The surface this binder covers is largely hydrophobic: two short helices, a strand and the neighboring loops, with a few basic and polar side chains among the oily ones. It belongs to a SPRY-associated domain-containing protein from Clupeocephala, and the sequence here may be just one domain.

Target: AFHFNTTCLSLYFFCVGRLTGCKLTDTSCKVLASVLSSNPSHLRELDLSNNDLKDSGVKLLSAGLGDPHCRLETLRLSGCLVTEEGCASLVSALRSNPSHLRELDLSYNHPGDSGVRLLSAGLEDPHCRLEKLKYVEGLCQCSYQTCFTFQAS

Starting minibinder, 88 residues: GSKEFKKNKKKFLKLLKKLRKIVKKNDMKEDEKEWFLQYADNNEEALEEMEKDPSLRSMLPKAIELTPIVIQAAKQKAKEAKAAKAAQ

Here is the predicted structure of the unmutated complex.
Amino acid sequence: AFHFNTTCLSLYFFCVGRLTGCKLTDTSCKVLASVLSSNPSHLRELDLSNNDLKDSGVKLLSAGLGDPHCRLETLRLSGCLVTEEGCASLVSALRSNPSHLRELDLSYNHPGDSGVRLLSAGLEDPHCRLEKLKYVEGLCQCSYQTCFTFQAS
Amino acid sequence: GSKEFKKNKKKFLKLLKKLRKIVKKNDMKEDEKEWFLQYADNNEEALEEMEKDPSLRSMLPKAIELTPIVIQAAKQKAKEAKAAKAAQ
Repeated sequence: AFHFNTTCLSLYFFCVGRLTGCKLTDTSCKVLASVLSSNPSHLRELDLSNNDLKDSGVKLLSAGLGDPHCRLETLRLSGCLVTEEGCASLVSALRSNPSHLRELDLSYNHPGDSGVRLLSAGLEDPHCRLEKLKYVEGLCQCSYQTCFTFQAS
Repeated sequence: GSKEFKKNKKKFLKLLKKLRKIVKKNDMKEDEKEWFLQYADNNEEALEEMEKDPSLRSMLPKAIELTPIVIQAAKQKAKEAKAAKAAQ
């Protein structure tokens, strides 16, 4: 049996990455990916919301997320300028490492129909443990295509 | 070895001290202050565990890489607090 005590919390020390609105860069995403892929990996929750990561930052982060050592359970990327390309990178990462992520927040991004399709297809993996998926089609000037989902519980 | 750990420990404590200074000098939101101070406290506790258990020491270089990003975040929150106060 696995035993926990307060002095052993350092093995699970939880860097709650409240790095929201911090003007993070691609260099920041490379470092975070390196932390996610550490052996052992201790990061369980990461909130990078409201950083202009774009697809390039998400792609870098996804390399870490997909690493078998990554044990991240919660990833929030609300308002990060993620499009279809970023969604594809995230889905690929989840296929490579499907067992740990429980919550993914992509609200206030721009996945488009293609990004939504990719995310939905990625969730069909029976090893996927995702319990909560949020995404919102960004506020679009186009009246033809607006997609909004609060929670997939 | 032990020499590399002691060098990295000194560097890391310096980074945590810098973080605490930024947090204490600025009027950022209380939940943000609490988060940054908890980050520093947790990492000082983790460092104490690394002194006792060398198998944990491999995390220290990664903590050193991460902490400048946390410091950047604290600086950004301090800047936002200053701007919000000036707009009053």

The binder meets the target with its second and third helices. All structures and changes in binding described here are predictions, with no measurement behind them. Each mutant is made from the best design so far, called the template. Substitutions are always in the binder, and target residues are marked as such.

## Mutant 1: P68L

Problem: What happens when leucine replaces a proline in helix 3?

Solution: P68L scores about level with the template and is not kept. Leucine generally suits a helix better than proline does, but neither residue makes steady contact with the target here.

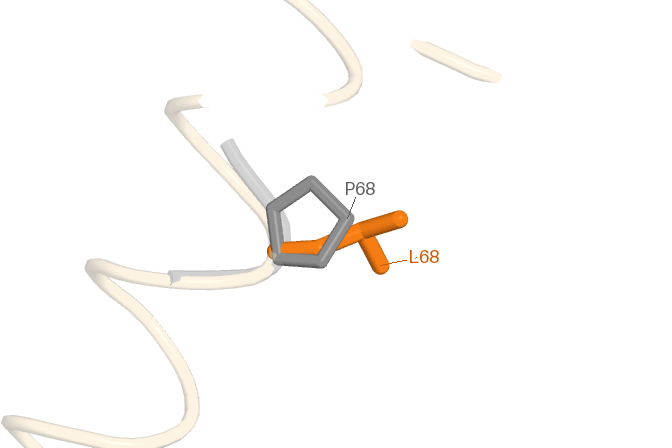
P68L, with the old side chain in gray and the new in orange; target residues, blue in other close-ups, are too distant to be drawn. In every panel, a dashed line is a polar contact in that particular model; only those that persist from model to model count as bonds in the text.

## Mutant 2: Y39H

Problem: Does a smaller, more polar ring in helix 2 make a difference?

Solution: Y39H scores much the same, so the template stays. Tyrosine only grazes target C15 and histidine has no stable contact, which suggests there is little to lose.

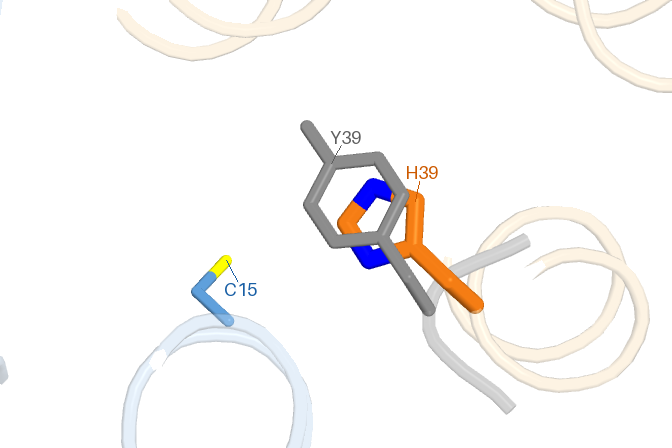
Y39H beside target C15.

## Mutant 3: W35Y, M59I, K62N

Problem: How does a tyrosine in helix 2 fare alongside isoleucine and asparagine in helix 3?

Solution: Together, W35Y, M59I and K62N score above the template, and all three carry forward. Tryptophan lies against target V16, G17 and R18, whereas tyrosine rests on target R18 and hydrogen-bonds to its backbone. Position 59 trades target P40 for F13 while keeping target H42. Position 62 gives up a hydrogen bond to target S34, which binder E65 now makes instead.

The new backbone bond is a plausible source of the gain, though this mutant alone cannot divide the credit.

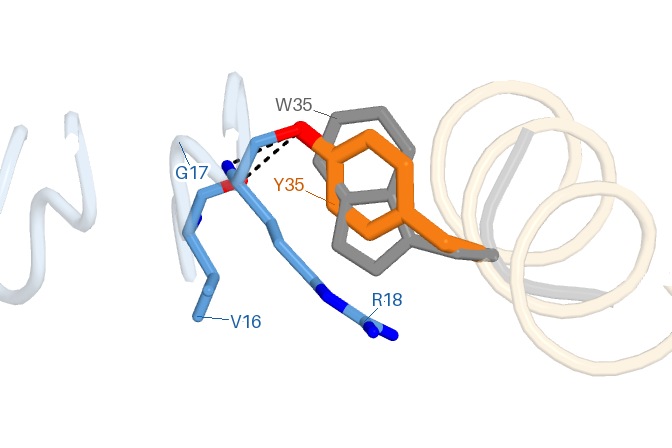
W35Y with target V16, G17 and R18.

## Mutant 4: I59M, E65L

Problem: What if methionine returns to position 59 while a helix 3 glutamate becomes leucine?

Solution: I59M with E65L scores above the template and replaces it. M59 sits against target F14 and H42. L65 loses the glutamate's hydrogen bond and only brushes target V31, S34 and V35. Removing a charge from beside two valines may help, as may methionine's flexibility, but the effects are not separated.

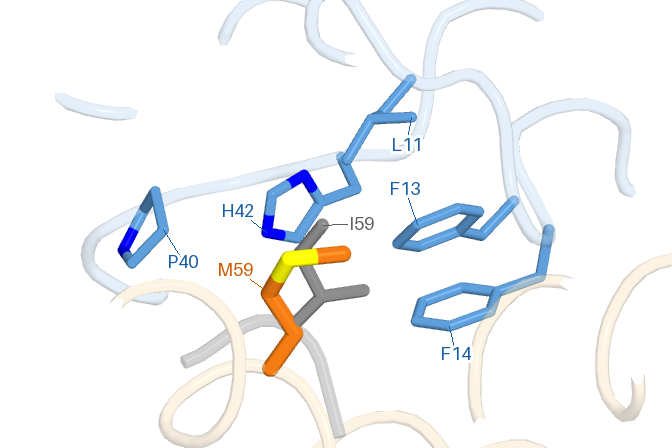
I59M among target L11, F13, F14, P40 and H42.

## Mutant 5: Y35W, N62Y, Q72K

Problem: How does the interface respond to two larger side chains and an added lysine?

Solution: The Y35W, N62Y and Q72K mutant scores far below the template and is dropped. W35 touches target C15, V16, R18 and L19 but loses tyrosine's hydrogen bonding to the backbone. Y62 replaces a hydrogen bond to target S38 with simple packing, position 72 stays peripheral, and the binder shifts. The added bulk seems a poor exchange for those polar contacts.

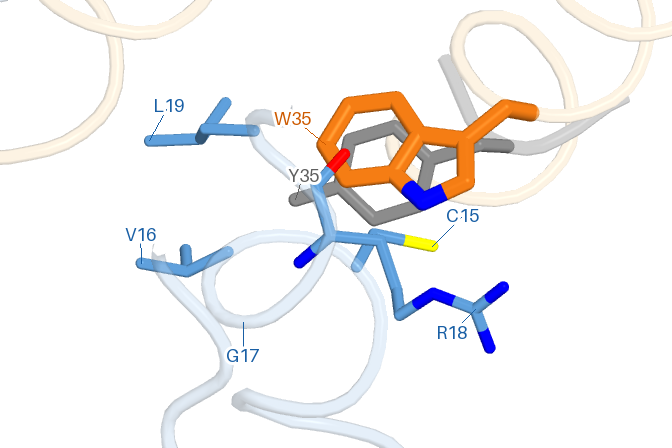
Y35W along target residues C15 to L19.

## Mutant 6: Q72P, Q76E

Problem: What comes of turning two helix 3 glutamines into proline and glutamate?

Solution: Q72P with Q76E scores far below the template, and neither is kept. E76 forms a salt bridge with target K23 but loses contact with target C22, while P72 has no steady partner. Proline lacks the backbone NH that a helix needs, so distortion is one likely cost, and the lost packing may be another.

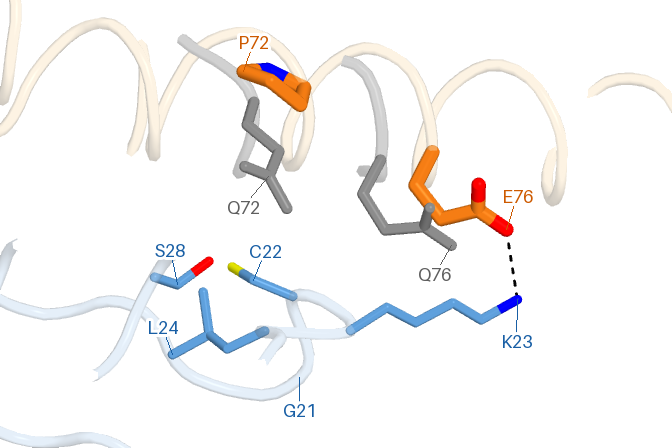
Q76E and Q72P near target G21, C22, K23, L24 and S28.

## Mutant 7: A46V, N62M

Problem: What is the effect of a more hydrophobic residue on each contacting helix?

Solution: A46V plus N62M scores below the template, which stands. In helix 2, alanine fits against target F13, whereas valine only skims target L11 and F14. M62 leans on target V35 but lacks the hydrogen bond to target S38. The binder also moves, and either substitution could be responsible.

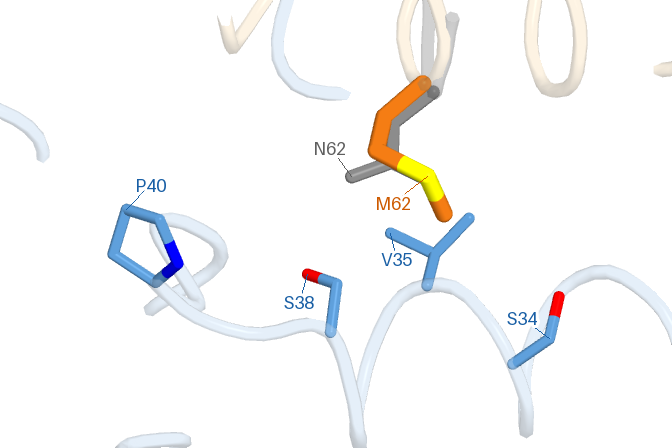
N62M with target S34, V35, S38 and P40.

## Mutant 8: I64V

Problem: Does trimming an isoleucine in helix 3 matter?

Solution: I64V scores roughly even with the template and is left behind. Neither side chain consistently reaches the target, which probably explains the indifference.

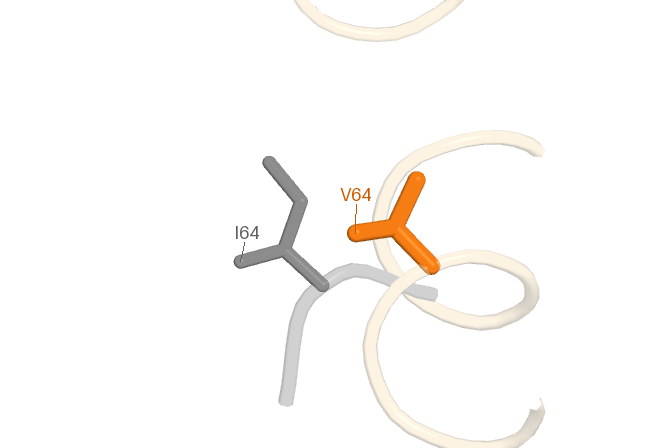
I64V, with no target residue near enough to draw.

## Mutant 9: A46R, S58E

Problem: What happens when two small side chains become long and charged?

Solution: A46R and S58E together score below the template and are set aside. R46 contacts target Y12 in place of F13, and E58, in helix 3, rests more fully on target P40. The binder repositions, losing the Y35 bond to the backbone of target R18 and the A63 contact with target F14. Both mutants that enlarge position 46 shift the binder, hinting at limited room, though each carries a second substitution.

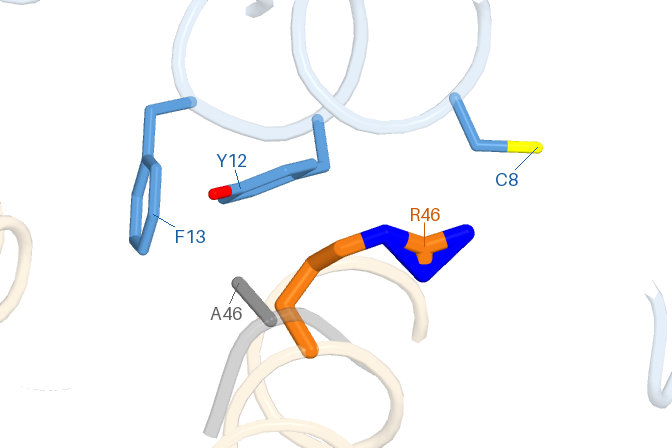
A46R near target C8, Y12 and F13.

## Mutant 10: I69V

Problem: What does shortening the isoleucine at position 69 of helix 3 do?

Solution: I69V scores far above the template and becomes the new one. Valine keeps target V31 and L32 and lets go of target L19. Meanwhile, binder L65 settles onto target V31 and S34, and binder F12 reaches target F14. Removing one carbon may let the helix seat more snugly, so that other residues collect the benefit.

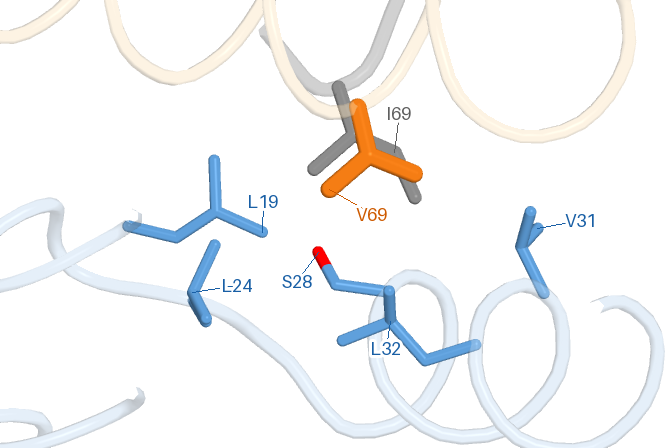
I69V among target L19, L24, S28, V31 and L32.

## Mutant 11: Y35F, L65M

Problem: How do two conservative swaps, tyrosine to phenylalanine and leucine to methionine, turn out?

Solution: Y35F with L65M scores far below the template and is discarded. F35 still lies on target R18 but has no hydroxyl to bond with its backbone. M65 keeps target V31 while losing target S34 and V35. Each swap removes something specific, and both may contribute.

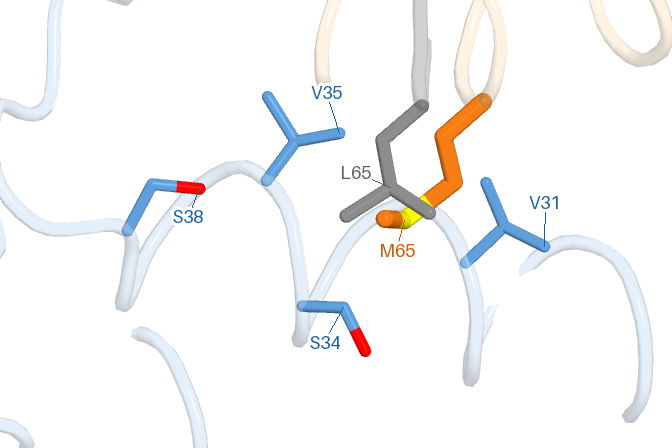
L65M with target V31, S34, V35 and S38.

## Mutant 12: Q76Y

Problem: What does an aromatic ring do late in helix 3?

Solution: Q76Y scores above the template and is adopted. Like glutamine, tyrosine contacts target C22 and K23. Its broad ring may cover the cysteine and the lysine's hydrocarbon stem better. Contacts also change elsewhere, with binder E49 gaining target L11 and binder F12 losing target F14, so the cause may not be purely local.

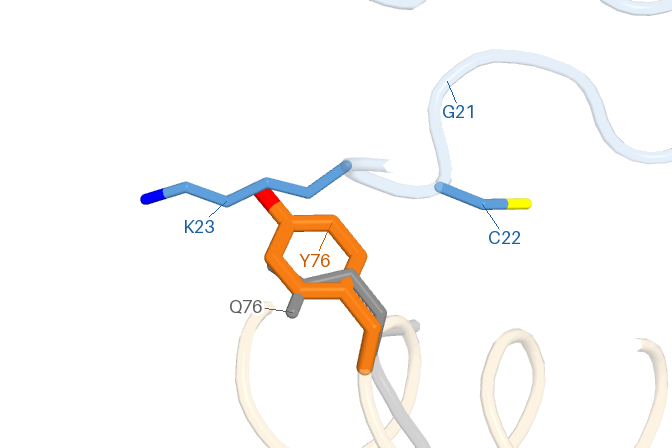
Q76Y beside target G21, C22 and K23.

## Mutant 13: A73I

Problem: What if the helix 3 alanine one turn earlier grows into isoleucine?

Solution: A73I scores far below the template, so alanine stays. Isoleucine adds target L19 and L24 to the existing contact with target C22. However, the binder shifts, and Y35 no longer lies against target R18, nor E49 against target L11. The larger side chain seems to act as a wedge, gaining local contacts at the expense of distant ones.

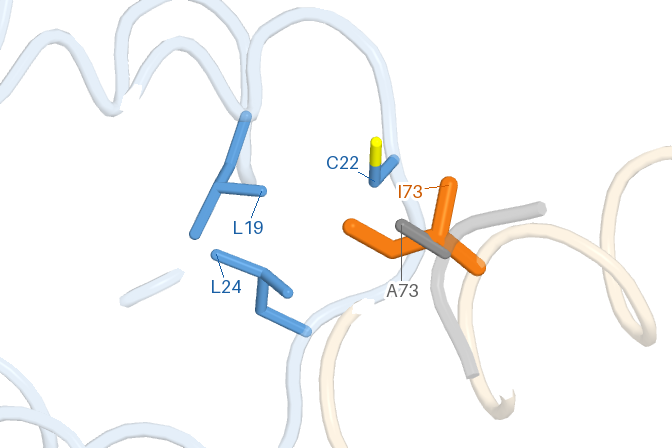
A73I with target L19, C22 and L24.

## Mutant 14: M59Q

Problem: How does a polar side chain of similar length compare with methionine?

Solution: M59Q scores far below the template and is not retained. Methionine nestles among target F2, F14, P40 and H42. Glutamine keeps target F14 and H42 and hydrogen-bonds to target S10, but loses the rest as the binder moves. The new bond probably cannot repay the cost of taking an amide out of water into these oily surroundings.

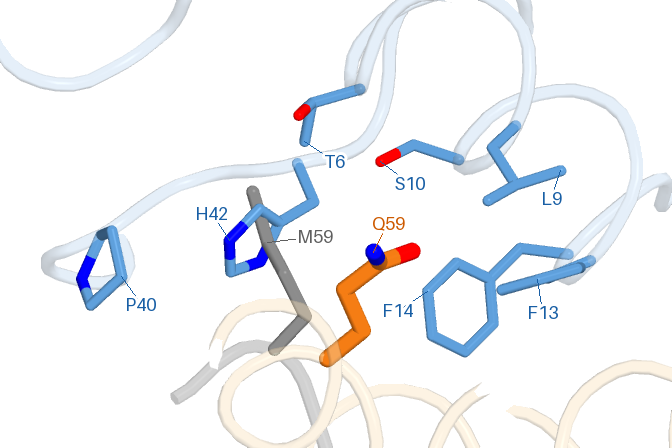
M59Q with target residues including S10, F14, P40 and H42.

## Mutant 15: Y35W

Problem: What happens when the original tryptophan returns on its own?

Solution: Y35W scores far below the template, and tyrosine remains. Both rings rest on target R18, but only tyrosine bonds to its backbone. Binder E49, M59 and N62 also lose contacts. This single substitution isolates tyrosine's advantage over tryptophan and, in agreement with the phenylalanine mutant, points to the hydroxyl as the likely reason.

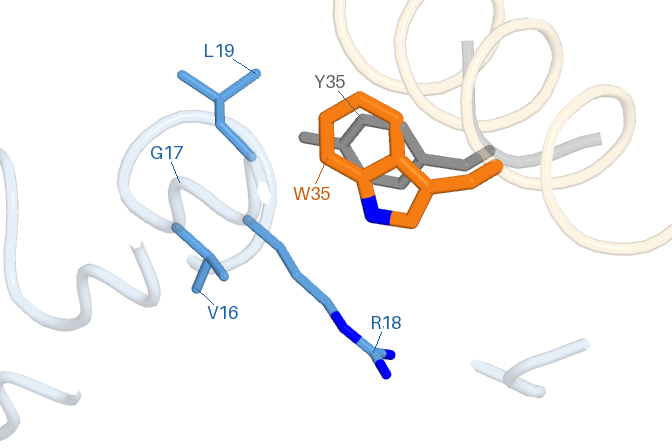
Y35W against target V16, G17, R18 and L19.

## Mutant 16: Y35E, L56Y, L66H

Problem: What follows from an acid at position 35 and rings in place of two helix 3 leucines?

Solution: The combination of Y35E, L56Y and L66H scores far below the template and goes no further. E35 forms a salt bridge with target R18 but loses the backbone bond. Y56 loses target L11, and H66 leaves target V35, H42 and L43 for target F14 as the binder shifts. Charge pairing apparently cannot make up for these combined losses.

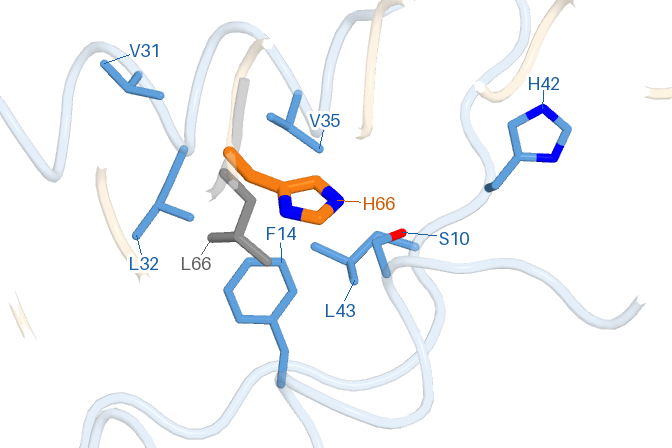
L66H with target residues including F14, V35, H42 and L43.

## Mutant 17: Y76L

Problem: How does leucine compare with tyrosine at position 76?

Solution: Y76L scores far below the template, which keeps its tyrosine. Both residues touch target C22 and K23, so the contacts do not explain the gap. Since tyrosine also outscores glutamine, its flat shape and polar tip may matter more than hydrophobicity alone.

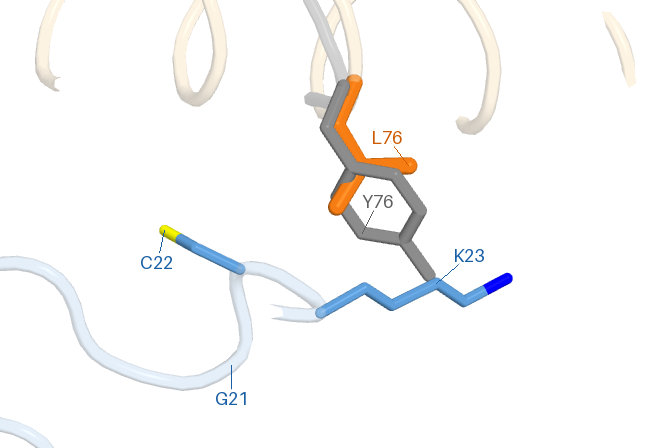
Y76L beside target G21, C22 and K23.

## What this target wants

The best design is mutant 12, which scores far above the start in predicted binding. It carries W35Y, K62N, E65L, I69V and Q76Y, with position 59 back at its original methionine.

Final sequence: GSKEFKKNKKKFLKLLKKLRKIVKKNDMKEDEKEYFLQYADNNEEALEEMEKDPSLRSMLPNAILLTPVVIQAAKYKAKEAKAAKAAQ

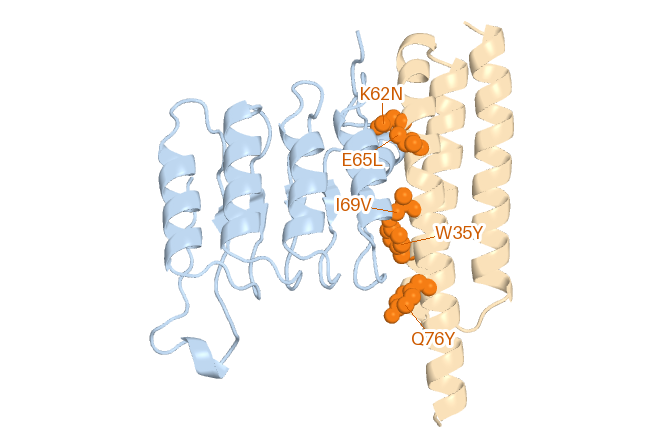
The final complex, with the target in pale blue, the binder in pale orange and side chains that differ from the start as orange spheres.

On helix 2, the predictions favor tyrosine at position 35, where it both covers target R18 and bonds to its backbone. On helix 3, they favor methionine over glutamine at 59, among target F2, F14, P40 and H42. They also prefer a compact valine at 69 against target V31, a small alanine at 73 beside target C22, and tyrosine at 76 over target C22 and K23. Single substitutions support each of these choices.

Other preferences are less certain because they come from combined substitutions. These are alanine at 46, asparagine at 62 for hydrogen bonds to target S38 and H42, and leucines at 56, 65 and 66 to cover target L11, V31, V35 and L43.

The predictions argue against extra bulk at 69 or 73, against losing the tyrosine hydroxyl at 35 and, more tentatively, against proline at 72. An added salt bridge or hydrophobic contact is no guarantee of better predicted binding. What they favor is a hydrophobic face sized to let both helices sit down together, with hydrogen bonds at 35 and 62 intact.